Researcher: A tryptophan on one of the target's strands sits against the binder's second helix. The target is an Actinomycetes protein of the polyketide cyclase / dehydrase and lipid transport family, and the design is an 82-residue minibinder.

Target sequence: MSEIGPDASYDIHASVHVEATPHEVYAVASDITRMGEWSPETEGCEWVSGRPGVLGSRFHGHNRVGADTWTTECEVVAAEPGRRFAWAVLSTAADNRTSVWSFEIASNGYRCLLTQRYIMRSMPEGLRRIMAELPAEKAETFLADRRTQLQLALQQTVEGIKKAAENR

Starting binder: DDDAVVDKFFERLLKKLKSSDPETIALFLSNLFFNGDFILEDDDGKLKRYSFRELFKDNGAFKKFFKQFLPFLSKYLDEKEQ

Computed backbone of the complex, before any changes:
């Protein structure tokens, strides 16, 4: 744990213009129970602790790739109506937050700019184990491929939210 | 018990490697390794949260899975290299 390489961090985003008010966009984006409508790999989410959508509340994400599933637990770390909604994916090892996802909403006078952002500040244990087993060249390809997958997922998510918010 | 839950999880992953293409496996493992804890059901029917370290602490089980996974990952990565 003493060394975490700086090139293992991600800070990526995708944005779209939405023809809806900031509060209308926030209402759609912050309703994690609708995540399965636009996320490519999350089938759905459910609140498990605290009041839905409130800072500090927790939810489970139910994810699938192919025939296999897994569940993650997340905690809301920002809930600012019409401006920002964010959550962290939790870890039991040190009550550590391995990544933070956020929706950020800005008004530009005619419409909203909706951004989803993903930040990974430190390499999770599983990723470190994978990097240790790969030649450096392949480790770099793996990280680049994941970045591409995440970028596409962010774009799909904000486009889905855009459509939902505009279809009132 | 925890060992039985973890062993069943790895057995499912190993079966997935035999039945899935490299892209599907790479996407699944990307989500798995970039996420935090896993919520699994133990033998008593109770949900329990496992960290990556708890899930993969048995180096034998991890090594067995990874040894079979590595050729799939390598093939996928070869196709992505330009």
């Amino acid at each position: 744990m003493s060394e975490i390489g700086p090139d293992a961090s991600y800070d990526i985003h995708a944005s779209v213009h939405v023809e809806a008010t900031p509060h209308e966009v926030y209402a759609v984006a912050s309703d994690i129970t609708r995540m399965g409508e636009w996320s490519p790999e999350t089938e759905g989410c459910e609140w498990v602790s605290g009041r839905p959508g409130v800072l500090g509340s927790r939810f489970h994400g139910h994810n699938r790739v192919g025939a296999d599933t897994w569940t993650t637990e997340c905690e809301v770390v920002a809930a600012e109506p019409g401006r920002r909604f964010a959550w962290a994916v939790l870890s039991t090892a040190a009550d550590n937050r391995t990544s933070v996802w956020s929706f950020e909403i800005a008004s530009n006078g005619y419409r909203c700019l909706l951004t989803q952002r993903y930040i990974m500040r430190s390499m999770p244990e599983g990723l470190r184990r994978i990097m240790a087993e790969l030649p450096a060249e392949k480790a770099e390809t793996f990280l680049a491929d994941r970045r591409t997958q995440l970028q596409l997922a962010l774009q799909q998510t904000v486009e889905g939210i855009k459509k939902a918010a505009e279809n009132r | 018990d925890d060992d039985a839950v973890v062993d069943k999880f790895f057995e499912r992953l190993l079966k997935k490697l035999k039945s899935s293409d490299p892209e599907t496996i790479a996407l699944f493992l990307s989500n798995l390794f970039f996420n935090g804890d896993f919520i699994l059901e133990d033998d008593d029917g109770k949900l329990k949260r496992y960290s990556f370290r708890e899930l993969f602490k048995d180096n034998g089980a991890f090594k067995k899975f990874f040894k079979q996974f590595l050729p799939f990952l390598s093939k996928y990565l070869d196709e992505k290299e330009q």

How are mutations judged?

Modeller: Each round compares a binder mutation with the parent, the best design so far. All structures and outcomes here are computed, and none is measured in an experiment.

Researcher: Binder Phe34, on helix 2, nestles among the target's Tyr10, Met120, Leu127, Phe142 and Arg146. What happens with glutamine in place of Phe34?

Modeller: Predicted affinity decreases sharply, and the binder has no reliable placement. A polar amide is probably a poor substitute for a ring in this largely hydrophobic pocket.

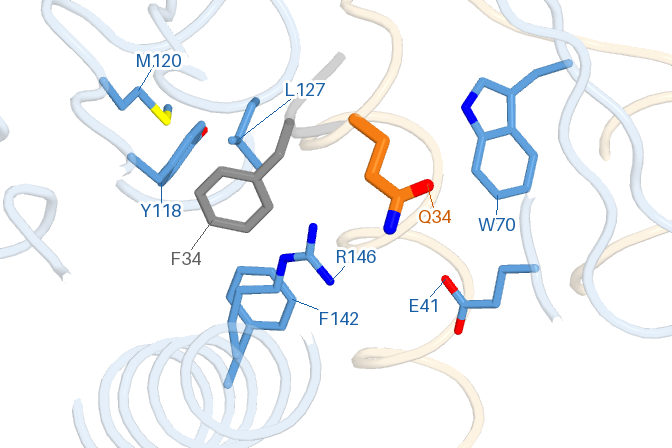
Glutamine (orange) in place of Phe34 (gray), with target residues in blue, including Met120, Leu127 and Phe142. Here and below, any dashes link polar atoms that lie close in one sampled model; only those that persist from model to model count as bonds in the text.

Researcher: And methionine in place of Phe34, in the same pocket?

Modeller: Again predicted affinity decreases steeply, with no dependable pose. Methionine is hydrophobic but flexible, so the two results suggest that the pocket needs the ring's shape and bulk as well as its greasiness.

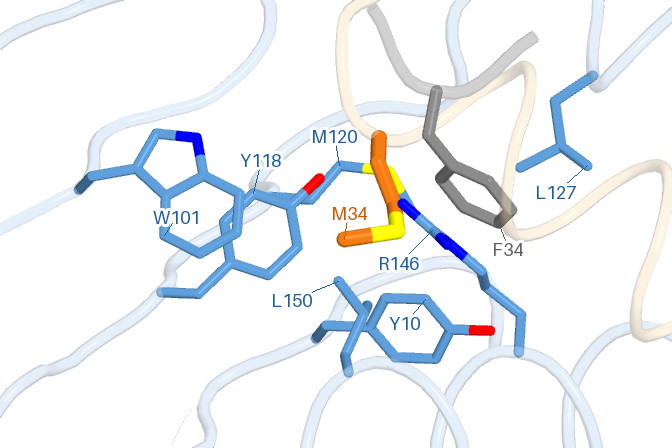
Methionine in place of Phe34, overlaid on the parent's pose near target Tyr10, Met120 and Leu127.

Researcher: On helix 4, binder Tyr76 touches and hydrogen-bonds to target Asp145. What about lysine in place of Tyr76?

Modeller: There is a large decrease in predicted affinity, and the pose becomes uncertain. Lysine could in principle pair with aspartate, but charge apparently cannot replace tyrosine's ring and hydroxyl.

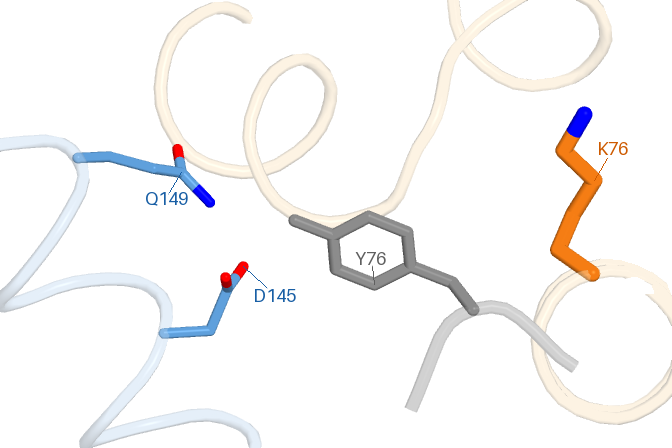
Lysine in place of Tyr76, overlaid on the parent's pose near target Asp145 and Gln149.

Researcher: Ser74, on the same helix, rests against target Lys138. How does aspartate in place of Ser74 fare?

Modeller: Predicted affinity decreases greatly, leaving no trustworthy complex. Despite the positive charge nearby, aspartate may weaken the helix or repel the binder's own Asp78, which already pairs with Lys138.

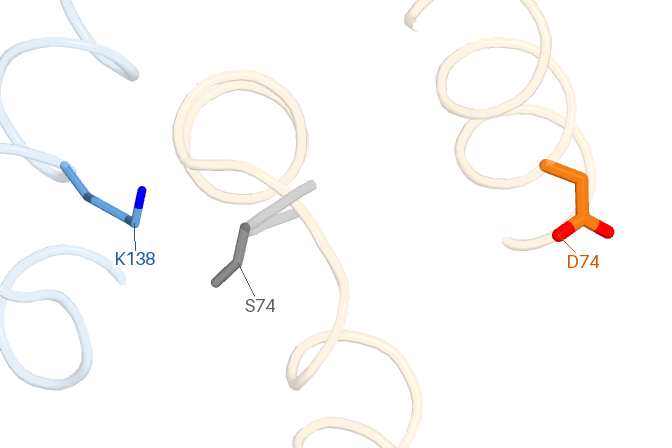
Aspartate in place of Ser74, overlaid on the parent's pose beside target Lys138.

Researcher: Back on helix 2, binder Leu27 leans on target Gln149. What does histidine in place of Leu27 do?

Modeller: It decreases predicted affinity substantially. The binder cannot be placed with confidence; perhaps a flat, polar ring fits badly into space suited to leucine.

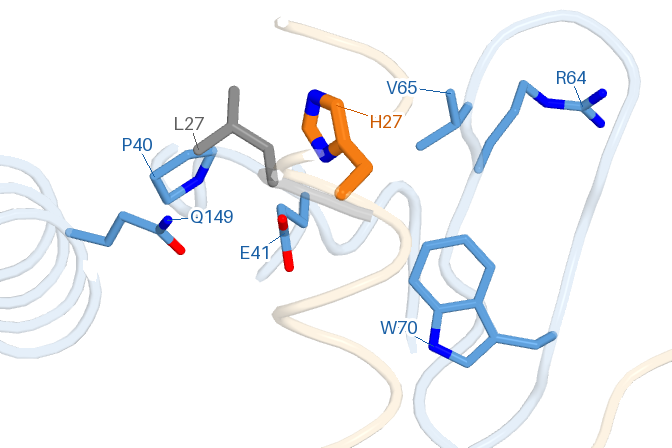
Histidine in place of Leu27, with target residues including Val65, Trp70 and Gln149.

Researcher: Binder Phe33 covers Gly126 and Ile130 on a target helix. What follows from serine in place of Phe33?

Modeller: Predicted affinity decreases by a wide margin, and no convincing pose emerges. Glycine leaves an open patch that a ring can lie across, and serine is probably too small and polar to cover it.

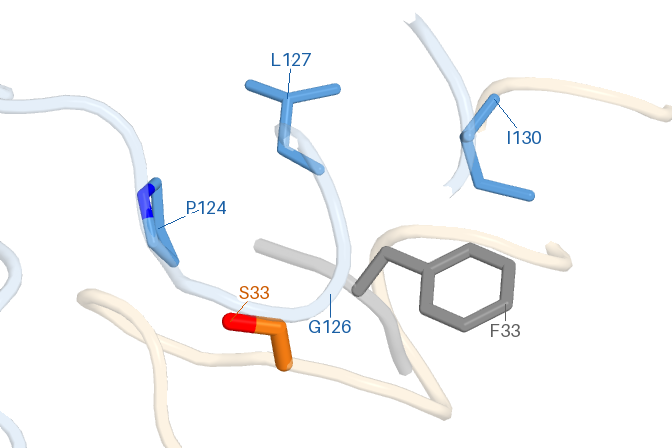
Serine in place of Phe33, overlaid on the parent's pose near target Gly126, Leu127 and Ile130.

Researcher: Binder Phe28 meets the target's Val65, Asp68 and that tryptophan, Trp70. What about histidine in place of Phe28?

Modeller: The decrease in predicted affinity is large, and the binding arrangement is unresolved. Histidine keeps a ring, so the patch around Val65 and Trp70 seems to prefer a larger, less polar one.

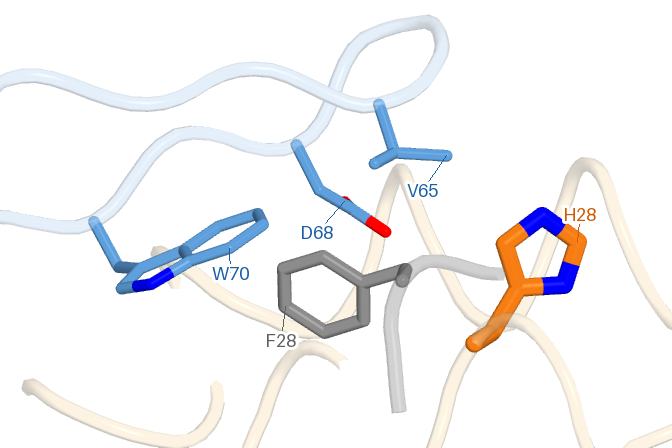
Histidine in place of Phe28, with target Val65, Asp68 and Trp70.

Researcher: Binder Leu32, also on helix 2, only grazes target Trp70. How does glutamate in place of Leu32 turn out?

Modeller: Predicted affinity decreases heavily, without a credible pose. So slight a contact hardly explains that, but a charge among these hydrophobic side chains may disturb the binder's own packing.

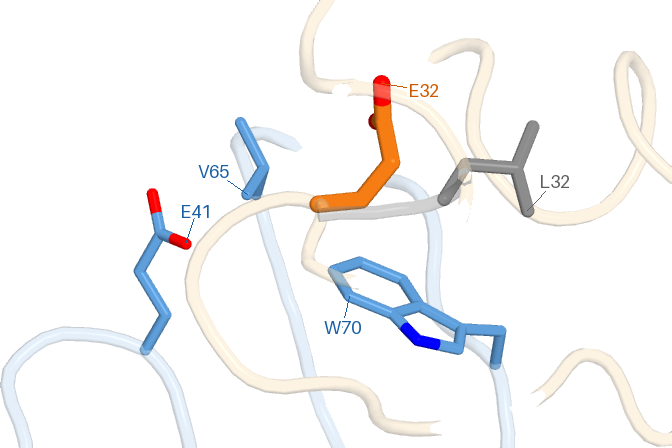
Glutamate in place of Leu32, overlaid on the parent's pose near target Glu41, Val65 and Trp70.

Researcher: Ser20 lies in a binder loop with no lasting contact with the target. What happens with glutamate in place of Ser20?

Modeller: Predicted affinity increases greatly, and this design becomes the parent. Glu20 makes no consistent contact either. Elsewhere, binder Arg12 now meets target Asp68, Leu40 meets target Trp70, and Phe56 meets target Arg129. Binder Phe28 leaves Asp68, while binder Arg49 parts from target Thr92 and the like-charged target Arg58. The effect seems indirect, perhaps through how the loop sets the neighbouring helices.

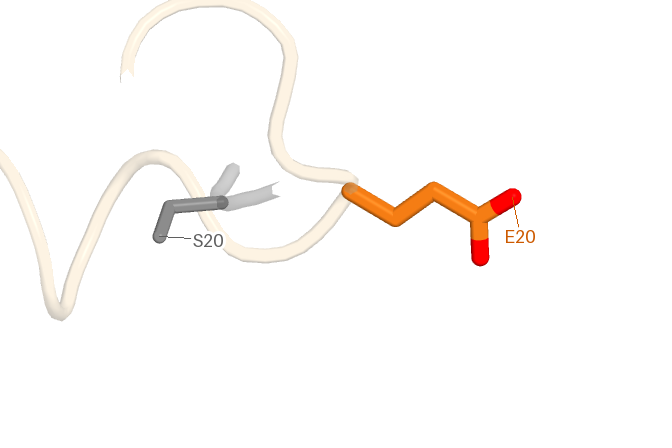
Glutamate in place of Ser20, with the old binder overlaid on the new pose and no target residue close enough to draw.

Researcher: Binder Asn35, in the loop after helix 2, touches target Thr72. What about glutamine in place of Asn35?

Modeller: Predicted affinity increases, so the parent now carries both Glu20 and Gln35. Glutamine keeps Thr72 and adds target Trp70, while binder Phe28 gains target Asn63 and Arg64. The extra methylene plausibly supplies the reach to lie against the tryptophan.

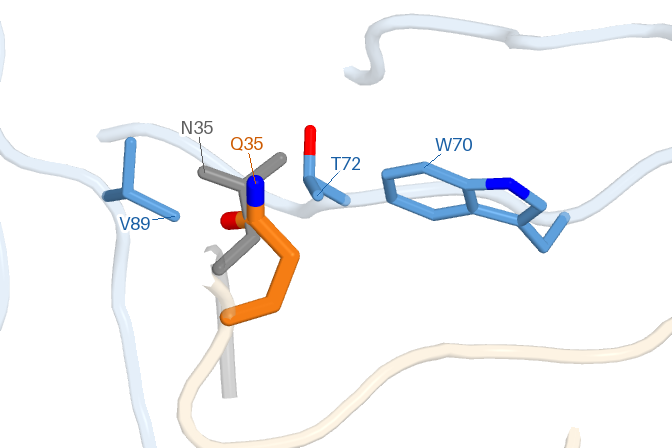
Glutamine in place of Asn35, with target Trp70, Thr72 and Val89.

Researcher: In this parent, Phe34 still fills the target pocket around Met120, Leu127 and Phe142. What does glutamine in place of Phe34 do here?

Modeller: Once more, predicted affinity decreases sharply and the pose is unreliable. The contacts gained elsewhere apparently cannot make up for losing this ring.

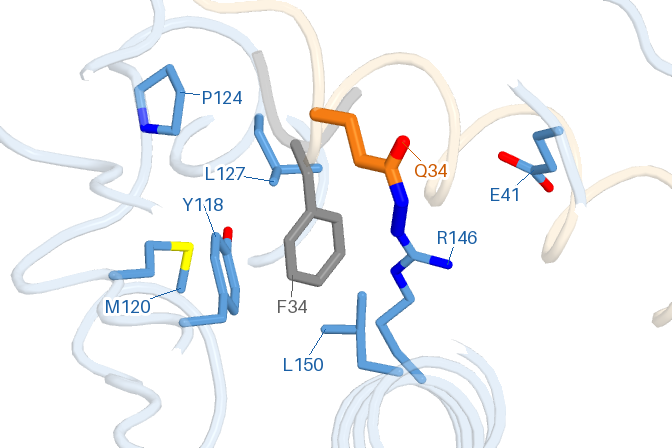
Glutamine in place of Phe34, with target residues including Met120, Leu127 and Arg146.

Researcher: Asp44, in a binder loop, has no regular partner on the target. And lysine in place of Asp44?

Modeller: That brings a large decrease in predicted affinity. Lys44 has no such partner either. Binder Asp37 gains a backbone hydrogen bond with target Leu90, and Ile39 reaches target Thr72 and Glu73, but binder Arg12, Lys16 and Phe28 lose their packing against target Asp68, Val65 and Asn63, respectively. The charge reversal may alter how the binder sits, though no direct contact explains it.

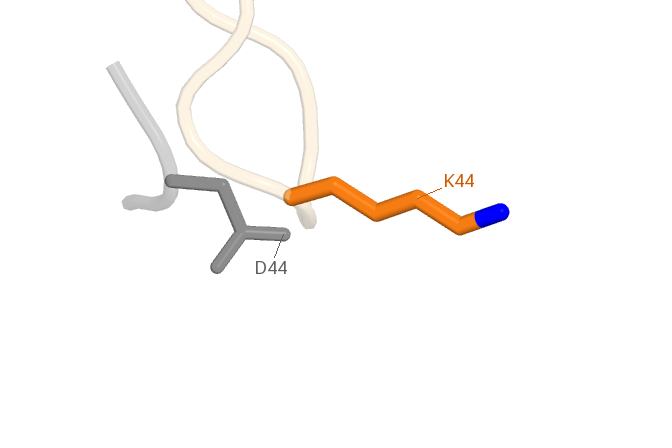
Lysine in place of Asp44, with no target residue close enough to draw.

Researcher: Binder Arg53, on helix 3, forms a salt bridge with target Glu125 in the starting design but only brushes it in this parent. What about lysine in place of Arg53?

Modeller: Although the charge is kept, predicted affinity decreases steeply, and no firm pose results. The faint contact does not account for this; arginine's broader hydrogen bonding may matter within the binder.

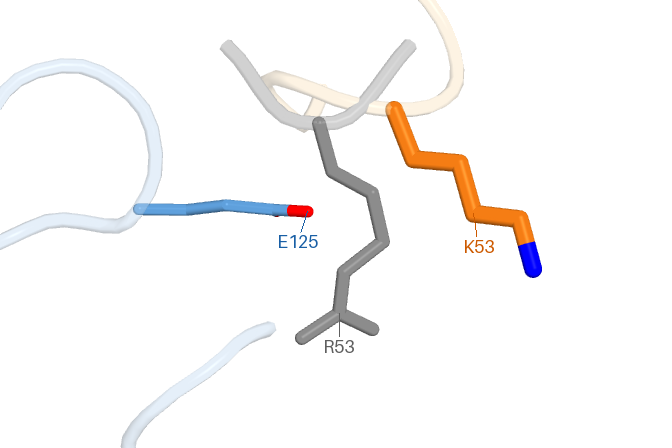
Lysine in place of Arg53, with target Glu125.

Researcher: On the binder's first strand, Phe38 lies against target Trp70. How does leucine in place of Phe38 fare?

Modeller: Predicted affinity decreases. Leu38 no longer holds contact with the target. Binder Phe9 also loses Trp70, and Lys16 loses target Val65, although binder Thr24 and Leu27 pick up that valine. The smaller side chain probably loosens the cluster around the tryptophan.

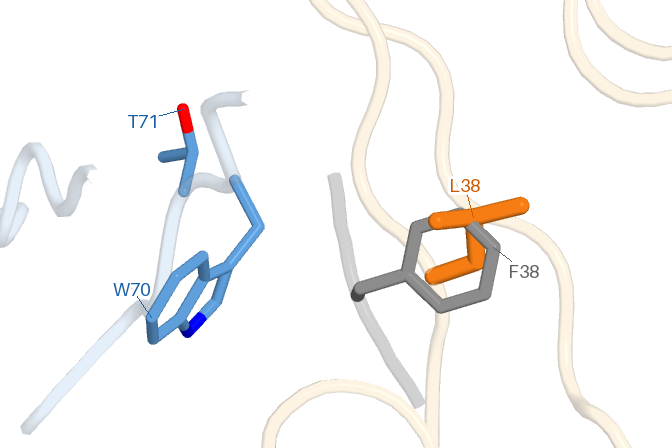
Leucine in place of Phe38, with target Trp70 and Thr71.

Researcher: The parent's Phe28 spans target Asn63, Arg64, Val65 and Trp70. What comes of proline in place of Phe28?

Modeller: Predicted affinity decreases greatly, and the binder shifts position. Pro28 just skims target Asp68, binder Arg12 loses its salt bridge there, and binder Leu17 and Lys18 now meet target Ile130 and Glu133. Proline removes the aromatic surface and probably distorts helix 2 as well.

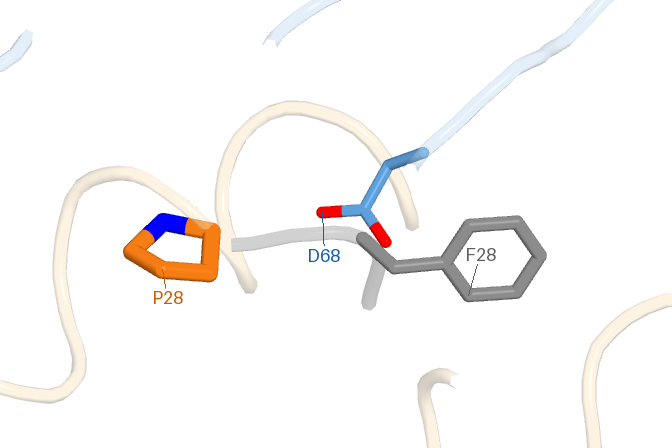
Proline in place of Phe28 near target Asp68, with the old binder overlaid on the new pose.

Researcher: Binder Phe52, on helix 3, rests on target Glu125 and Gly126. What about isoleucine in place of Phe52?

Modeller: The mutation decreases predicted affinity. Ile52 scarcely reaches Gly126, though binder Ile39 gains target His60. A shorter, branched side chain seems less able to cover this shallow surface.

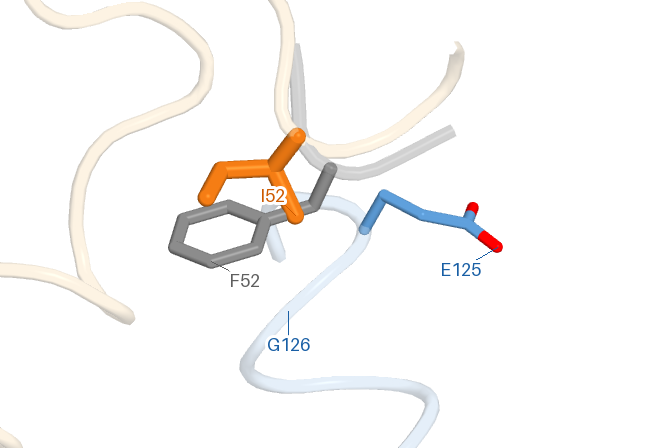
Isoleucine in place of Phe52, with target Glu125 and Gly126.

Researcher: Binder Ser30, on helix 2, touches target Phe142. What does threonine in place of Ser30 do?

Modeller: Predicted affinity is essentially unchanged, and the parent keeps serine. Thr30 retains Phe142 and adds target Arg146, and binder Leu13 meets target Asp68. There appears to be room for a methyl group, but little to gain from it.

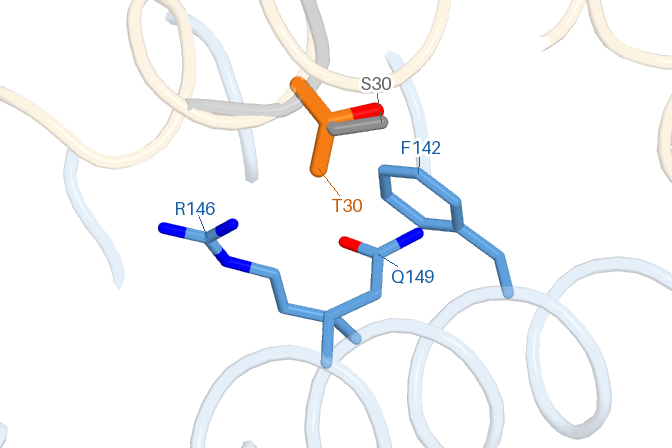
Threonine in place of Ser30, with target Phe142, Arg146 and Gln149.

Researcher: On helix 1, binder Lys16 lies along target Val65 and Asp68, forming a salt bridge with the latter. What happens with asparagine in place of Lys16?

Modeller: A large decrease in predicted affinity follows. Asn16 touches and hydrogen-bonds to Asp68, but the salt bridge and Val65 contact are gone. Binder Arg12 stops packing against Asp68, and Phe28 loses target Asn63 and Arg64. Lysine's length and charge probably both help secure this edge.

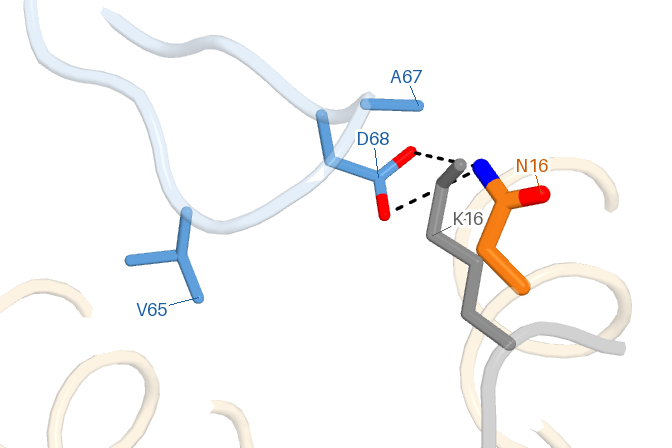
Asparagine in place of Lys16, with target Val65, Ala67 and Asp68.

Researcher: Which design is best overall?

Modeller: The one with glutamate in place of Ser20 and glutamine in place of Asn35. Its predicted affinity is far above the starting design's, and its interface is modelled with confidence.

Final binder: DDDAVVDKFFERLLKKLKSEDPETIALFLSNLFFQGDFILEDDDGKLKRYSFRELFKDNGAFKKFFKQFLPFLSKYLDEKEQ

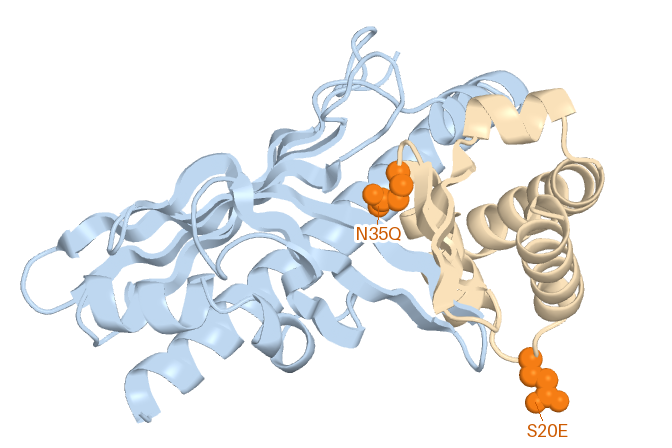
The whole final complex, with the target pale blue, the binder pale orange, and binder Glu20 and Gln35 as orange spheres.

Researcher: So what does this target want from a binder?

Modeller: The predictions favor a hydrophobic, largely aromatic centre on helix 2: Phe34 in the pocket around target Met120, Leu127 and Phe142, Phe33 over target Gly126 and Ile130, Phe28 against target Val65 and Trp70, and leucines at positions 27 and 32. Beyond that helix, they favor binder Phe38 and the longer amide of Gln35 beside Trp70, and binder Phe52 over Gly126.

At the edges, they favor a long, positive side chain at binder position 16 for target Asp68, and tyrosine at 76 for target Asp145. They also prefer the binder's Glu20, Asp44 and Arg53, for reasons that direct contacts leave unclear, while position 30 accepts serine or threonine. They weigh against shrinking the rings, putting polar residues or proline at the hydrophobic positions of helix 2, and adding a charge at 74 or 76 merely because the target has an opposite one nearby.